# Side-chain replacements in a minibinder against a DUF5071 protein

The target was a DUF5071 domain-containing protein from the bacterial family Sphingobacteriaceae.

Target sequence: MKNEDYIPKNINDVAAVERLKHLPFELVKEDVSTLLEWLQDGHWGVAEGIAEYLIPHVNEITQELVFVLNTDDGMWKYCIIYILIARSKDKLDPDLIKALSRIAEHPSRIEAEDAVDEAAKDIITNKVLCG

Starting minibinder, 93 residues: SVVNSPEFRELLEIFNSKNPAFLEVLYKLAESNESDAAKVLAFAKSKGVAREELQFIYLKLKKVKEELEKMGKYRAARIAEKMRRILKKALSQ

Predicted structure:
């Protein structure tokens, strides 16, 4: 499978997203880190479709999600929490909960300024109440 | 006026939103001051822009300011910073 076929070339490459939607996750799993880069802005034309594709696989991509949550990019962190992690219907992987709990309880200055801590608190509250 | 300036057009190009409600909020922000924060919040609500979406616009304005500075477009970056400060105040209410 060529990476070019389902990896967007720009923020509006919805044709790539349409190809992605028809692929089994096993064919895509090595490119998850790249796909998450297209969620840096939740309102890019490609973002919703990529998030929708990844939602069922949140517990399979915990490492890649934790990597994003440990960057200094507040908007990227905020977006993946709300448009991807929050929409999982599964009980979250303990390592993902640990990363979100750290942000909720001990946010960096950037995380507090960018309301990433509030986003993390929302996830923990909702998953505990739902779960 | 700021909304008619080339610097605001440069800002809008980098922000790159096609959402009409977001654009109306950006125009409102560009013509406002920090004392107008409550009016901006009410305006955004009247356009169906939820608080989470306003938080996104705030975050995007930070990114847009940084990108404009990297491009040497400092007057446009200052407009983005002013709008960010107004929105920060609106979101604290």
């Amino acid at each position: 499978m060529k990476n070019e076929d389902y990896i967007p070339k720009n923020i509006n490459d919805v044709a790539a997203v349409e190809r992605l939607k028809h692929l089994p996750f096993e064919l895509v799993k090595e490119d998850v880190s790249t796909l998450l880069e297209w969620l840096q802005d939740g309102h890019w034309g490609v973002a919703e479709g990529i998030a929708e594709y990844l939602i069922p696989h949140v517990n399979e991509i915990t490492q890649e999600l934790v990597f994003v949550l440990n960057t200094d990019d507040g908007m990227w962190k905020y977006c993946i929490i709300y448009i991807l992690i929050a929409r999982s219907k599964d009980k979250l992987d303990p390592d993902l909960i640990k990363a979100l709990s750290r942000i909720a309880e001990h946010p960096s200055r950037i995380e507090a300024e960018d309301a990433v801590d509030e986003a993390a608190k929302d996830i923990i509250t909702n998953k505990v109440l739902c779960g | 006026s700021v909304v008619n300036s080339p610097e605001f057009r440069e800002l809008l190009e980098i922000f790159n939103s096609k959402n009409p409600a977001f654009l109306e909020v950006l125009y409102k922000l560009a013509e406002s001051n920090e004392s107008d924060a409550a009016k901006v919040l009410a305006f955004a609500k009247s356009k169906g822009v939820a608080r989470e979406e306003l938080q996104f616009i705030y975050l995007k304005l930070k990114k847009v300011k940084e990108e404009l500075e990297k491009m040497g477009k400092y007057r446009a970056a200052r407009i983005a910073e002013k709008m960010r400060r107004i929105l920060k105040k609106a979101l604290s209410q």

The site on the target had a largely nonpolar center, formed by the helical residues Met75, Tyr78 and Cys79. Around it lay His43 and an acidic rim that included Asp41, Asp73, Glu113 and Asp114. The binder met this surface mainly through its fourth helix.

All structures and binding outcomes here were predicted by computation, not measured. Each variant was made by replacing binder residues in the current lead, the best design up to that point, and was compared with it.

## 1. Leu59Ile

Predicted binding strength for the Leu59Ile variant was far lower than for the starting design. Leu59, in helix 4, had rested against target residues Met75, Tyr78 and Asp114, but with isoleucine the binder could not be placed reliably. The two side chains are equal in size, so shape was the likely cause: isoleucine branches nearer the backbone and suits a helix less well.

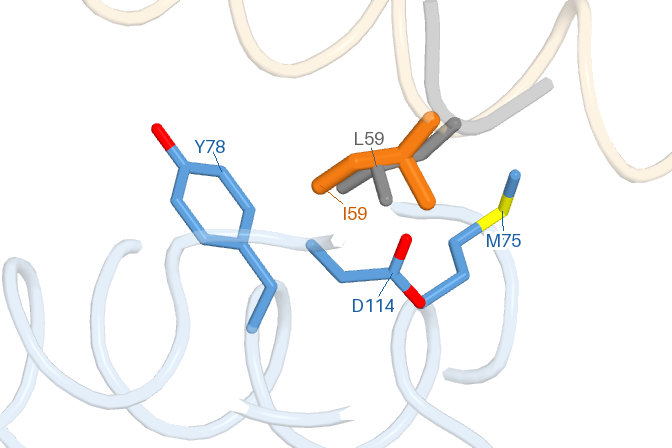
Leu59Ile, with the old side chain in gray, the new one in orange, and target residues Met75, Tyr78 and Asp114 in blue. In every panel, a dashed line is a polar contact in that particular model; the text counts only contacts that most of the models share.

## 2. Leu59Phe

Per the model, binding after Leu59Phe moved sharply downward from the current lead. No dependable complex emerged. Phenylalanine kept the position hydrophobic, but its broad, rigid ring may not have fitted the space that leucine occupied beside the target's Met75 and Tyr78.

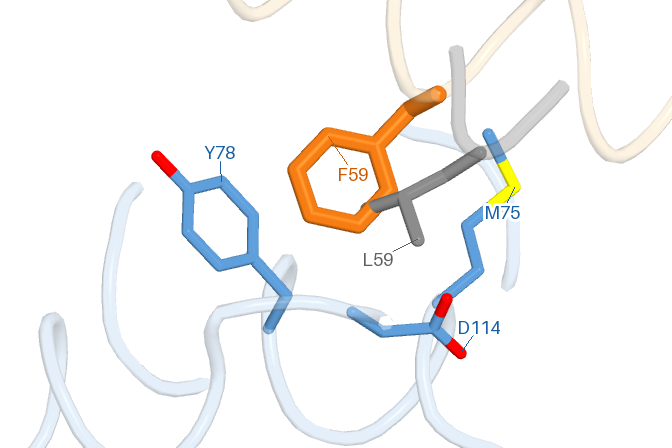
Leu59Phe beside target residues Met75, Tyr78 and Asp114.

## 3. Leu59Tyr

Binding under Leu59Tyr was predicted to be severely impaired. The binder's placement was again uncertain. Tyrosine presumably shared the bulk problem of phenylalanine, while adding a hydroxyl that is costly to bury without a hydrogen-bond partner.

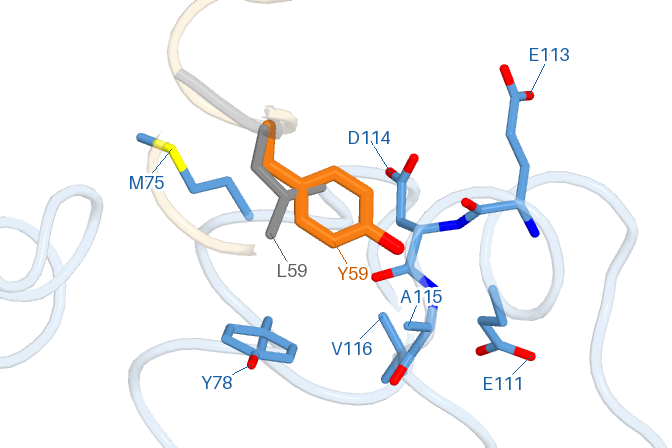
Leu59Tyr laid onto the earlier design's pose, near target residues Met75, Tyr78, Glu113 and Asp114.

## 4. Leu59Lys

With Leu59Lys in place, the target was expected to be engaged far less well than by the current lead. No trustworthy arrangement of the two proteins was found. Although the target's acidic Asp114 lay nearby, any attraction to it apparently could not offset putting a charge against Met75 and Tyr78. The starting design remained the lead.

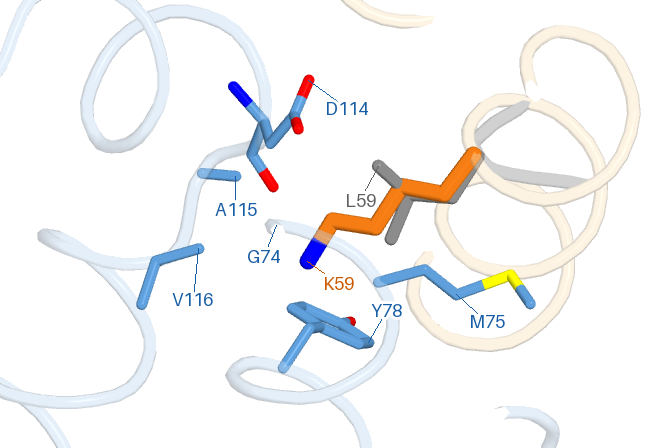
Leu59Lys superimposed on the earlier design's pose, with target residues Met75, Tyr78 and Asp114.

## 5. Phe56Tyr

Computed binding strength for the Phe56Tyr variant was higher than for the current lead. Phe56, in helix 4, had lain against target residues Asp41, His43, Met75 and Cys79. Tyrosine kept all of these but Cys79 in this model and added a hydrogen bond to Asp41. The gain probably came from a ring that still covered the nonpolar surface while offering a hydroxyl to the acidic rim. This variant became the current lead.

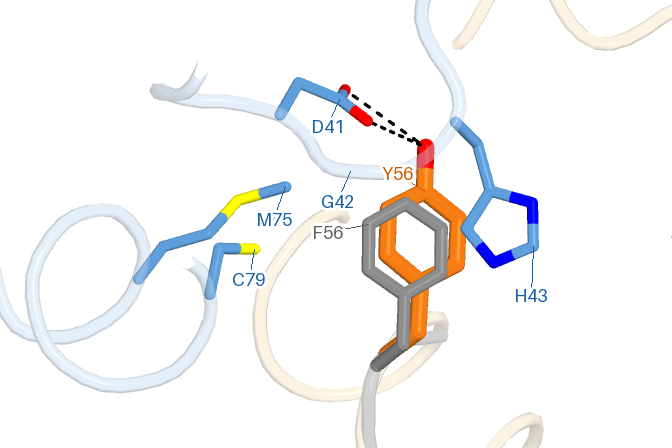
Phe56Tyr among target residues Asp41, His43, Met75 and Cys79.

## 6. Asn16His

Modelled binding after Asn16His moved neither up nor down to any clear degree. Asn16, in a binder loop, only grazed the target's Ile11, and histidine did the same. So marginal a contact seemed to offer little to gain or lose, and the replacement was not kept.

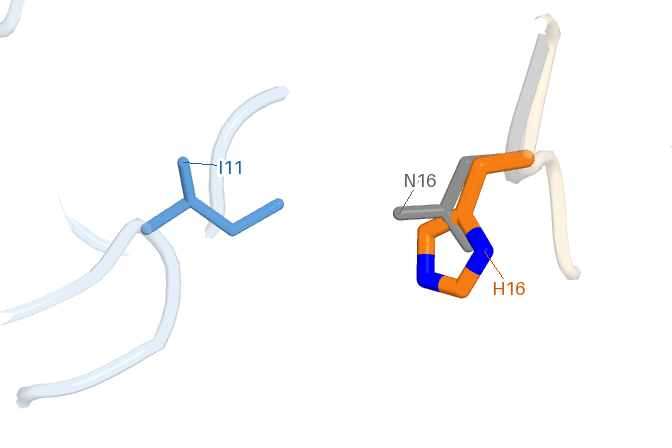
Asn16His near target residue Ile11.

## 7. Leu59His

Predicted binding under Leu59His was greatly impaired. The leucine contacts with the target's Met75, Tyr78 and Asp114 gave way to a complex too uncertain to interpret. A flat, polar imidazole was probably a poor substitute for an aliphatic side chain, even with Tyr56 now in the binder. Leu59 stayed.

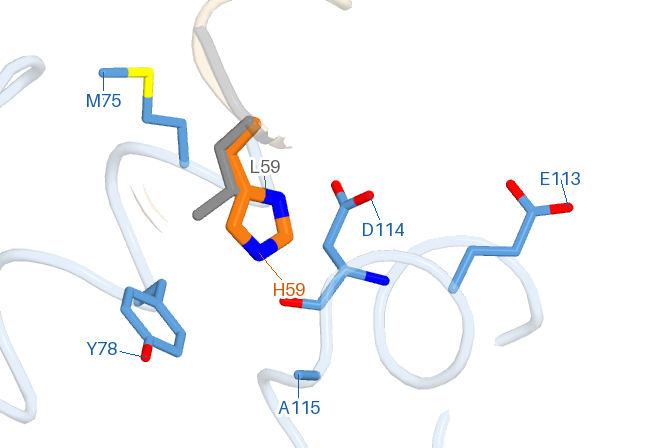
Leu59His laid onto the earlier design's pose, beside target residues Met75, Tyr78 and Asp114.

## 8. Phe22Tyr

With Phe22Tyr in place, the target was predicted to be engaged about as well as by the current lead. Either ring at this helix 2 position leaned on the target's His43. The same added hydroxyl that accompanied a new hydrogen bond at binder position 56 found no target partner here, which may explain the different result. Phe22 was retained.

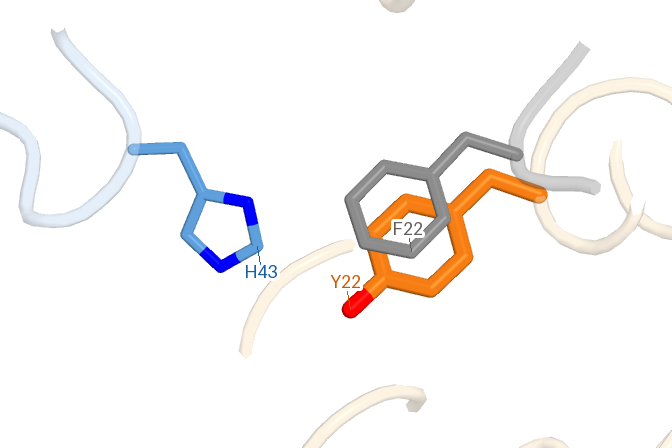
Phe22Tyr next to target residue His43.

## 9. Tyr58Arg

Predicted binding strength for the Tyr58Arg variant was far higher than for the current lead. Tyr58, in helix 4, had only brushed the target's Glu113 and Asp114, whereas arginine formed a hydrogen bond to the backbone of Glu113.

Contacts also shifted along the helix. Binder Arg51 gained a salt bridge with target Glu118, and binder Glu52 gained a backbone hydrogen bond to target Tyr78 and contact with Tyr82. Binder Gln55 lost its hydrogen bond to the target's Asp114 backbone, and binder Lys62 lost its salt bridge with Glu113. Exchanging a stiff ring for a flexible, positive side chain may have let the helix settle better along the acidic rim. The variant became the current lead, carrying Tyr56 and Arg58.

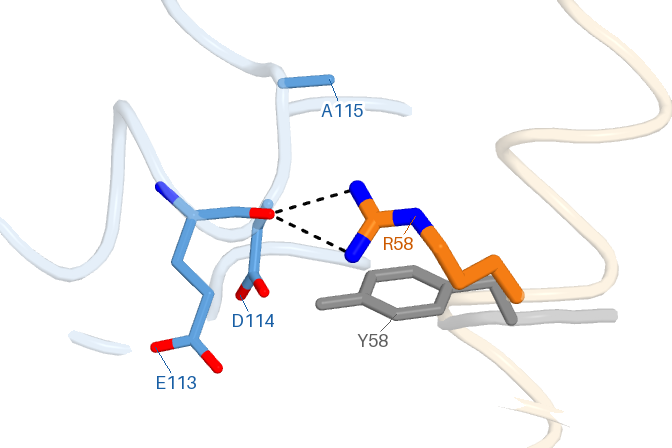
Tyr58Arg with target residues Glu113, Asp114 and Ala115.

## 10. Tyr56Met

Per the model, binding after Tyr56Met moved downward. In the current lead, Tyr56 was hydrogen-bonded to target Asp41 and also touched His43, Met75 and Cys79. Methionine lay instead against the target's Tyr78, Cys79 and Tyr82, while binder Lys60 added packing against Asp41. These contacts apparently did not make up for the ring and its hydrogen bond, and Tyr56 was kept.

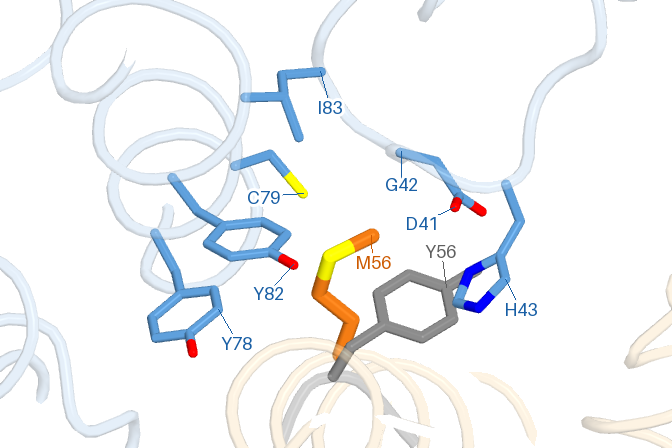
Tyr56Met among target residues Asp41, His43, Tyr78, Cys79 and Tyr82.

## 11. Tyr27Arg/Tyr56Phe

Computed binding under Tyr27Arg/Tyr56Phe was impaired. Position 27, in helix 2, made no lasting target contact with either side chain. Phe56 touched the target's His43, Tyr78 and Cys79 but lacked the hydrogen bond to Asp41, against which binder Lys60 again packed. Loss of the hydroxyl was the likelier cause, in agreement with variant 5, although an effect of Arg27 could not be excluded. Neither replacement was kept.

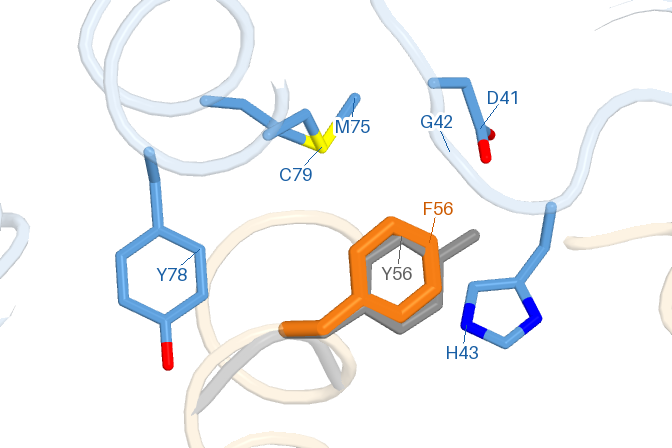
Tyr56Phe with target residues Asp41, His43, Tyr78 and Cys79.

## 12. Tyr56Asn

With Tyr56Asn in place, modelled engagement of the target was far worse than for the current lead. The binder no longer had a well-defined position. Asparagine can form hydrogen bonds, but it was probably too short and polar both to reach the target's Asp41 and to cover His43 and Met75. The lead was unchanged.

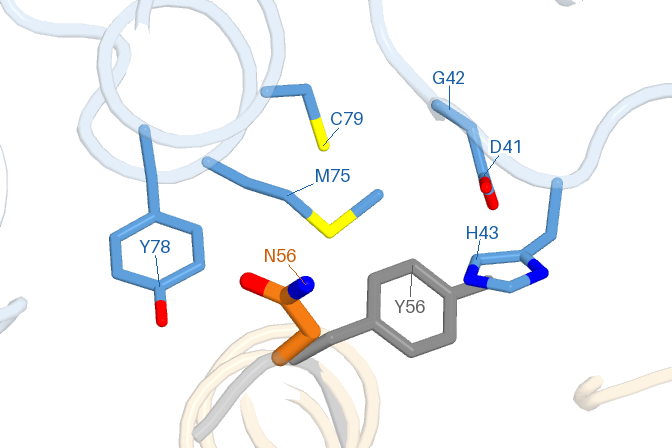
Tyr56Asn superimposed on the earlier design's pose, near target residues Asp41, His43, Met75 and Cys79.

## 13. Tyr56Met/Lys63Arg

Predicted binding strength for the Tyr56Met/Lys63Arg variant was lower than for the current lead. Met56 gave up the hydrogen bond to target Asp41 and lay against Gly42, His43, Tyr78, Tyr82 and Ile83. Arg63, also in helix 4, preserved the lysine's salt bridge with target Asp73 and its contact with Met75.

Elsewhere, binder Phe15 and Glu53 reached target His43 and Tyr82, respectively, and binder Glu52 came close to the like-charged Asp122 of the target. Tyr56Met had already been unfavorable alone, and Arg63 did not rescue it. The pair was dropped.

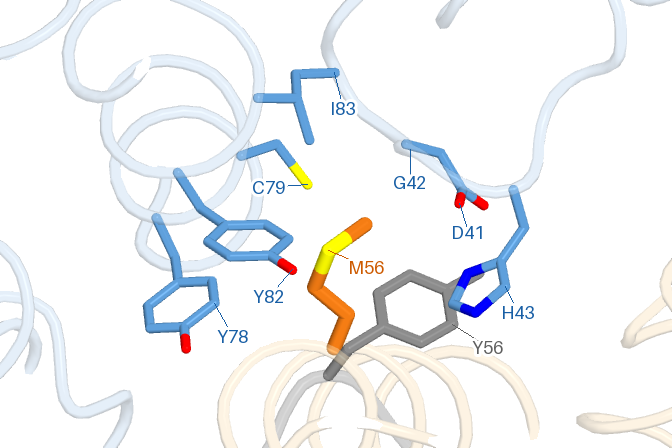
Tyr56Met with target residues Asp41, Gly42, His43, Tyr78, Tyr82 and Ile83.

## 14. Glu52Lys/Gln55Ile

Modelled binding after Glu52Lys/Gln55Ile moved upward from the current lead. Both positions lay in helix 4. Lys52 kept the backbone hydrogen bond to target Tyr78 and the contact with Tyr82. Ile55 sat against the target's Tyr78 and Ala115 as glutamine had, but without the hydrogen bond that glutamine made to Glu118 in the lead.

No new contact explained the gain. Reversing a negative charge near an acidic surface may have helped, as may a more hydrophobic neighbor for target Tyr78, but the two effects were not separated. Both replacements entered the current lead.

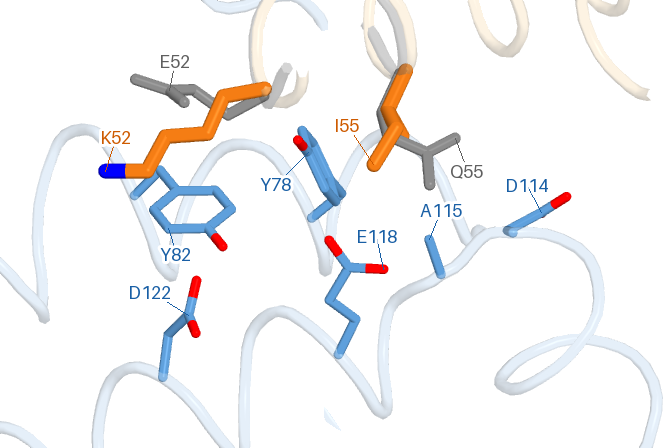
Glu52Lys/Gln55Ile with target residues Tyr78, Tyr82, Ala115, Glu118 and Asp122.

## 15. Phe22Thr/Ile55Trp

Binding under Phe22Thr/Ile55Trp was predicted to be impaired. Thr22 lost the contact that phenylalanine had made with target His43. Trp55 still touched the target's Tyr78 and Ala115, reached Asp114 and formed a hydrogen bond to Glu118. Binder Glu53 also gained a hydrogen bond to target His43, and binder Arg58 a salt bridge with Glu113. The missing ring at position 22, the bulk at position 55, or both may have outweighed these additions. The lead stood.

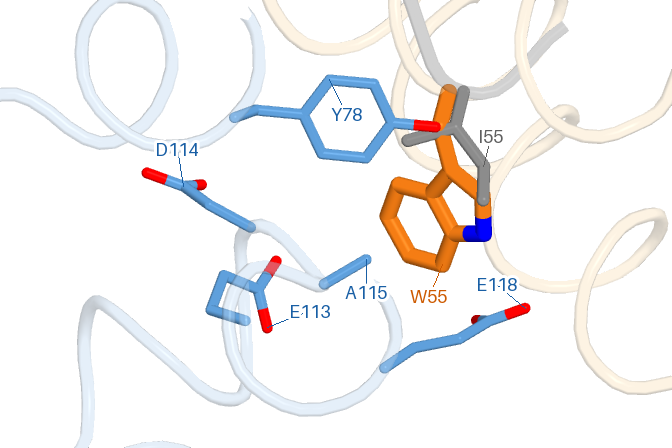
Ile55Trp beside target residues Tyr78, Asp114, Ala115 and Glu118.

## 16. Arg58Met

With Arg58Met in place, the target was expected to be engaged about as well as by the current lead. Methionine traded the hydrogen bond to the target's Glu113 backbone for contact with Asp114. Binder Lys88 took up a hydrogen bond to that backbone and lay against Glu113, while binder Lys52 gained a salt bridge with target Asp122.

Arginine was therefore dispensable in this setting, perhaps because other residues compensated. This also suggested that some of the gain in variant 9 came from removing tyrosine. Arg58 remained in the lead.

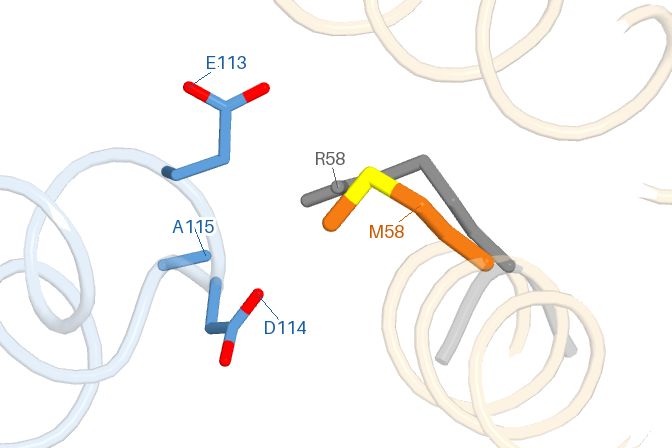
Arg58Met near target residues Glu113, Asp114 and Ala115.

## 17. Lys52Tyr/Ile55Arg

Computed binding strength for the Lys52Tyr/Ile55Arg variant was far lower than for the current lead. Tyr52 made the same contacts as lysine. Arg55 kept the isoleucine's neighbors and added hydrogen bonds to target Tyr78 and Tyr82, along with salt bridges to Glu118 and Asp122. Binder Tyr56 regained contact with target Cys79, but binder Arg51 lost its salt bridge with Glu118.

The contacts did not readily explain so large a drop. Arg55 may have displaced Arg51 while paying to shed its own bound water, and the loss of charge at position 52 may also have mattered. Neither replacement was carried forward.

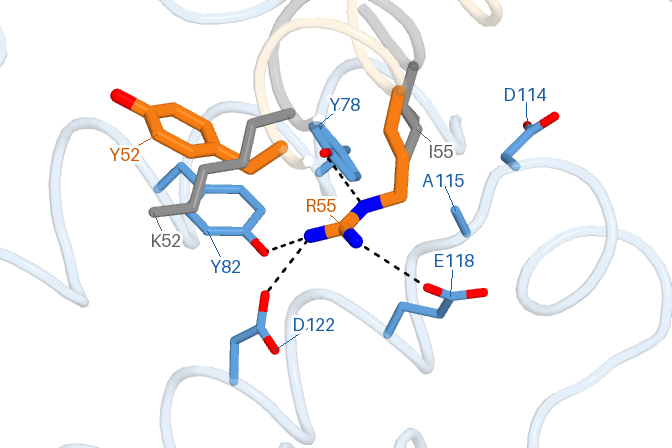
Lys52Tyr/Ile55Arg among target residues Tyr78, Tyr82, Glu118 and Asp122.

## 18. Leu41Lys/Lys63Arg

Per the model, binding after Leu41Lys/Lys63Arg moved downward. Binder position 41, in helix 3, had no persistent target contact before or after. Arg63 maintained the interactions with target Asp73 and Met75 and added a hydrogen bond to the Gln40 backbone. The target's His43 gained a hydrogen bond with binder Glu53 but lost contact with Phe22. Lys41 might have disturbed the binder's own packing, or Arg63 might have shifted the interface. Both were set aside.

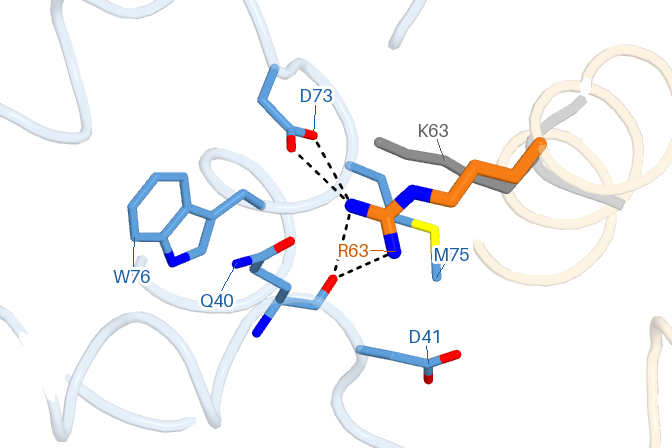
Lys63Arg with target residues Gln40, Asp73 and Met75.

## 19. Ile55Leu/Arg58Asp

Predicted binding under Ile55Leu/Arg58Asp was severely impaired. Leu55 touched target Tyr78 and Ala115 just as isoleucine had, whereas Asp58 lost the hydrogen bond to the Glu113 backbone and found no stable partner. Repulsion from the target's Glu113 and Asp114 was a plausible cause, though leucine was not tested alone. The variant was not kept.

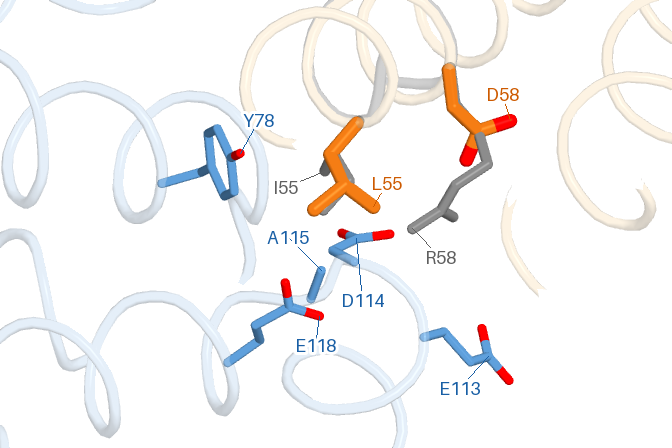
Ile55Leu/Arg58Asp near target residues Tyr78, Glu113, Asp114 and Ala115.

## The final design

The best design overall was variant 14, which differed from the start by Glu52Lys/Gln55Ile/Phe56Tyr/Tyr58Arg. It was predicted to bind far better than the starting design, and its interface was modelled with confidence.

Final sequence: SVVNSPEFRELLEIFNSKNPAFLEVLYKLAESNESDAAKVLAFAKSKGVARKELIYIRLKLKKVKEELEKMGKYRAARIAEKMRRILKKALSQ

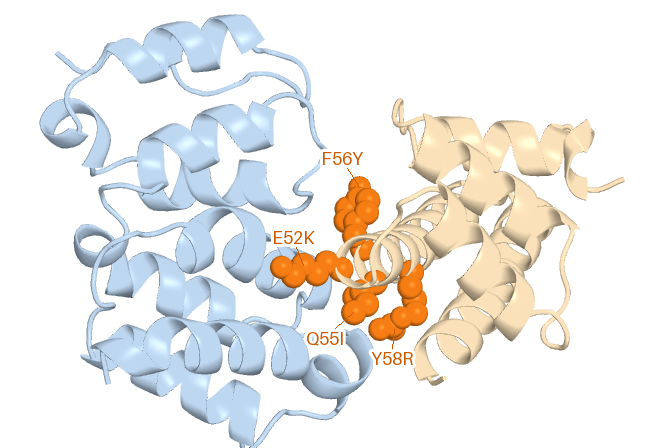
The whole final complex, with the target in pale blue, the binder in pale orange and the side chains that differ from the start as orange spheres.

## What the target wants from a binder

The predictions favored an interface carried by binder helix 4, with closely fitted side chains at positions 59 and 56. Position 59 called for leucine against target Met75 and Tyr78, since isoleucine, the aromatic residues tried and lysine all fared far worse. Position 56 did best with tyrosine, which combined ring contacts with a hydrogen bond to target Asp41. Phenylalanine and methionine ranked lower there, and asparagine far lower.

Near the target's Tyr78 and Tyr82, binder Lys52 and Ile55 were favored as a pair. At position 58, arginine far outranked tyrosine, and methionine served about as well as arginine. Around this center, binder Arg51, Lys60, Lys62, Lys63 and Arg84 formed salt bridges with target Glu118, Asp41, Asp114, Asp73 and Glu113, respectively, although none was tested alone. Either phenylalanine or tyrosine at position 22 suited target His43.

The predictions argued most clearly against disturbing Leu59 or Tyr56. Less certainly, because the evidence came from paired replacements, they disfavored an acid at position 58 and tryptophan or arginine at position 55. Added hydrogen bonds and salt bridges were not by themselves a sign of better predicted binding, which seemed to depend on a well-fitted nonpolar center with positive charge along its edges.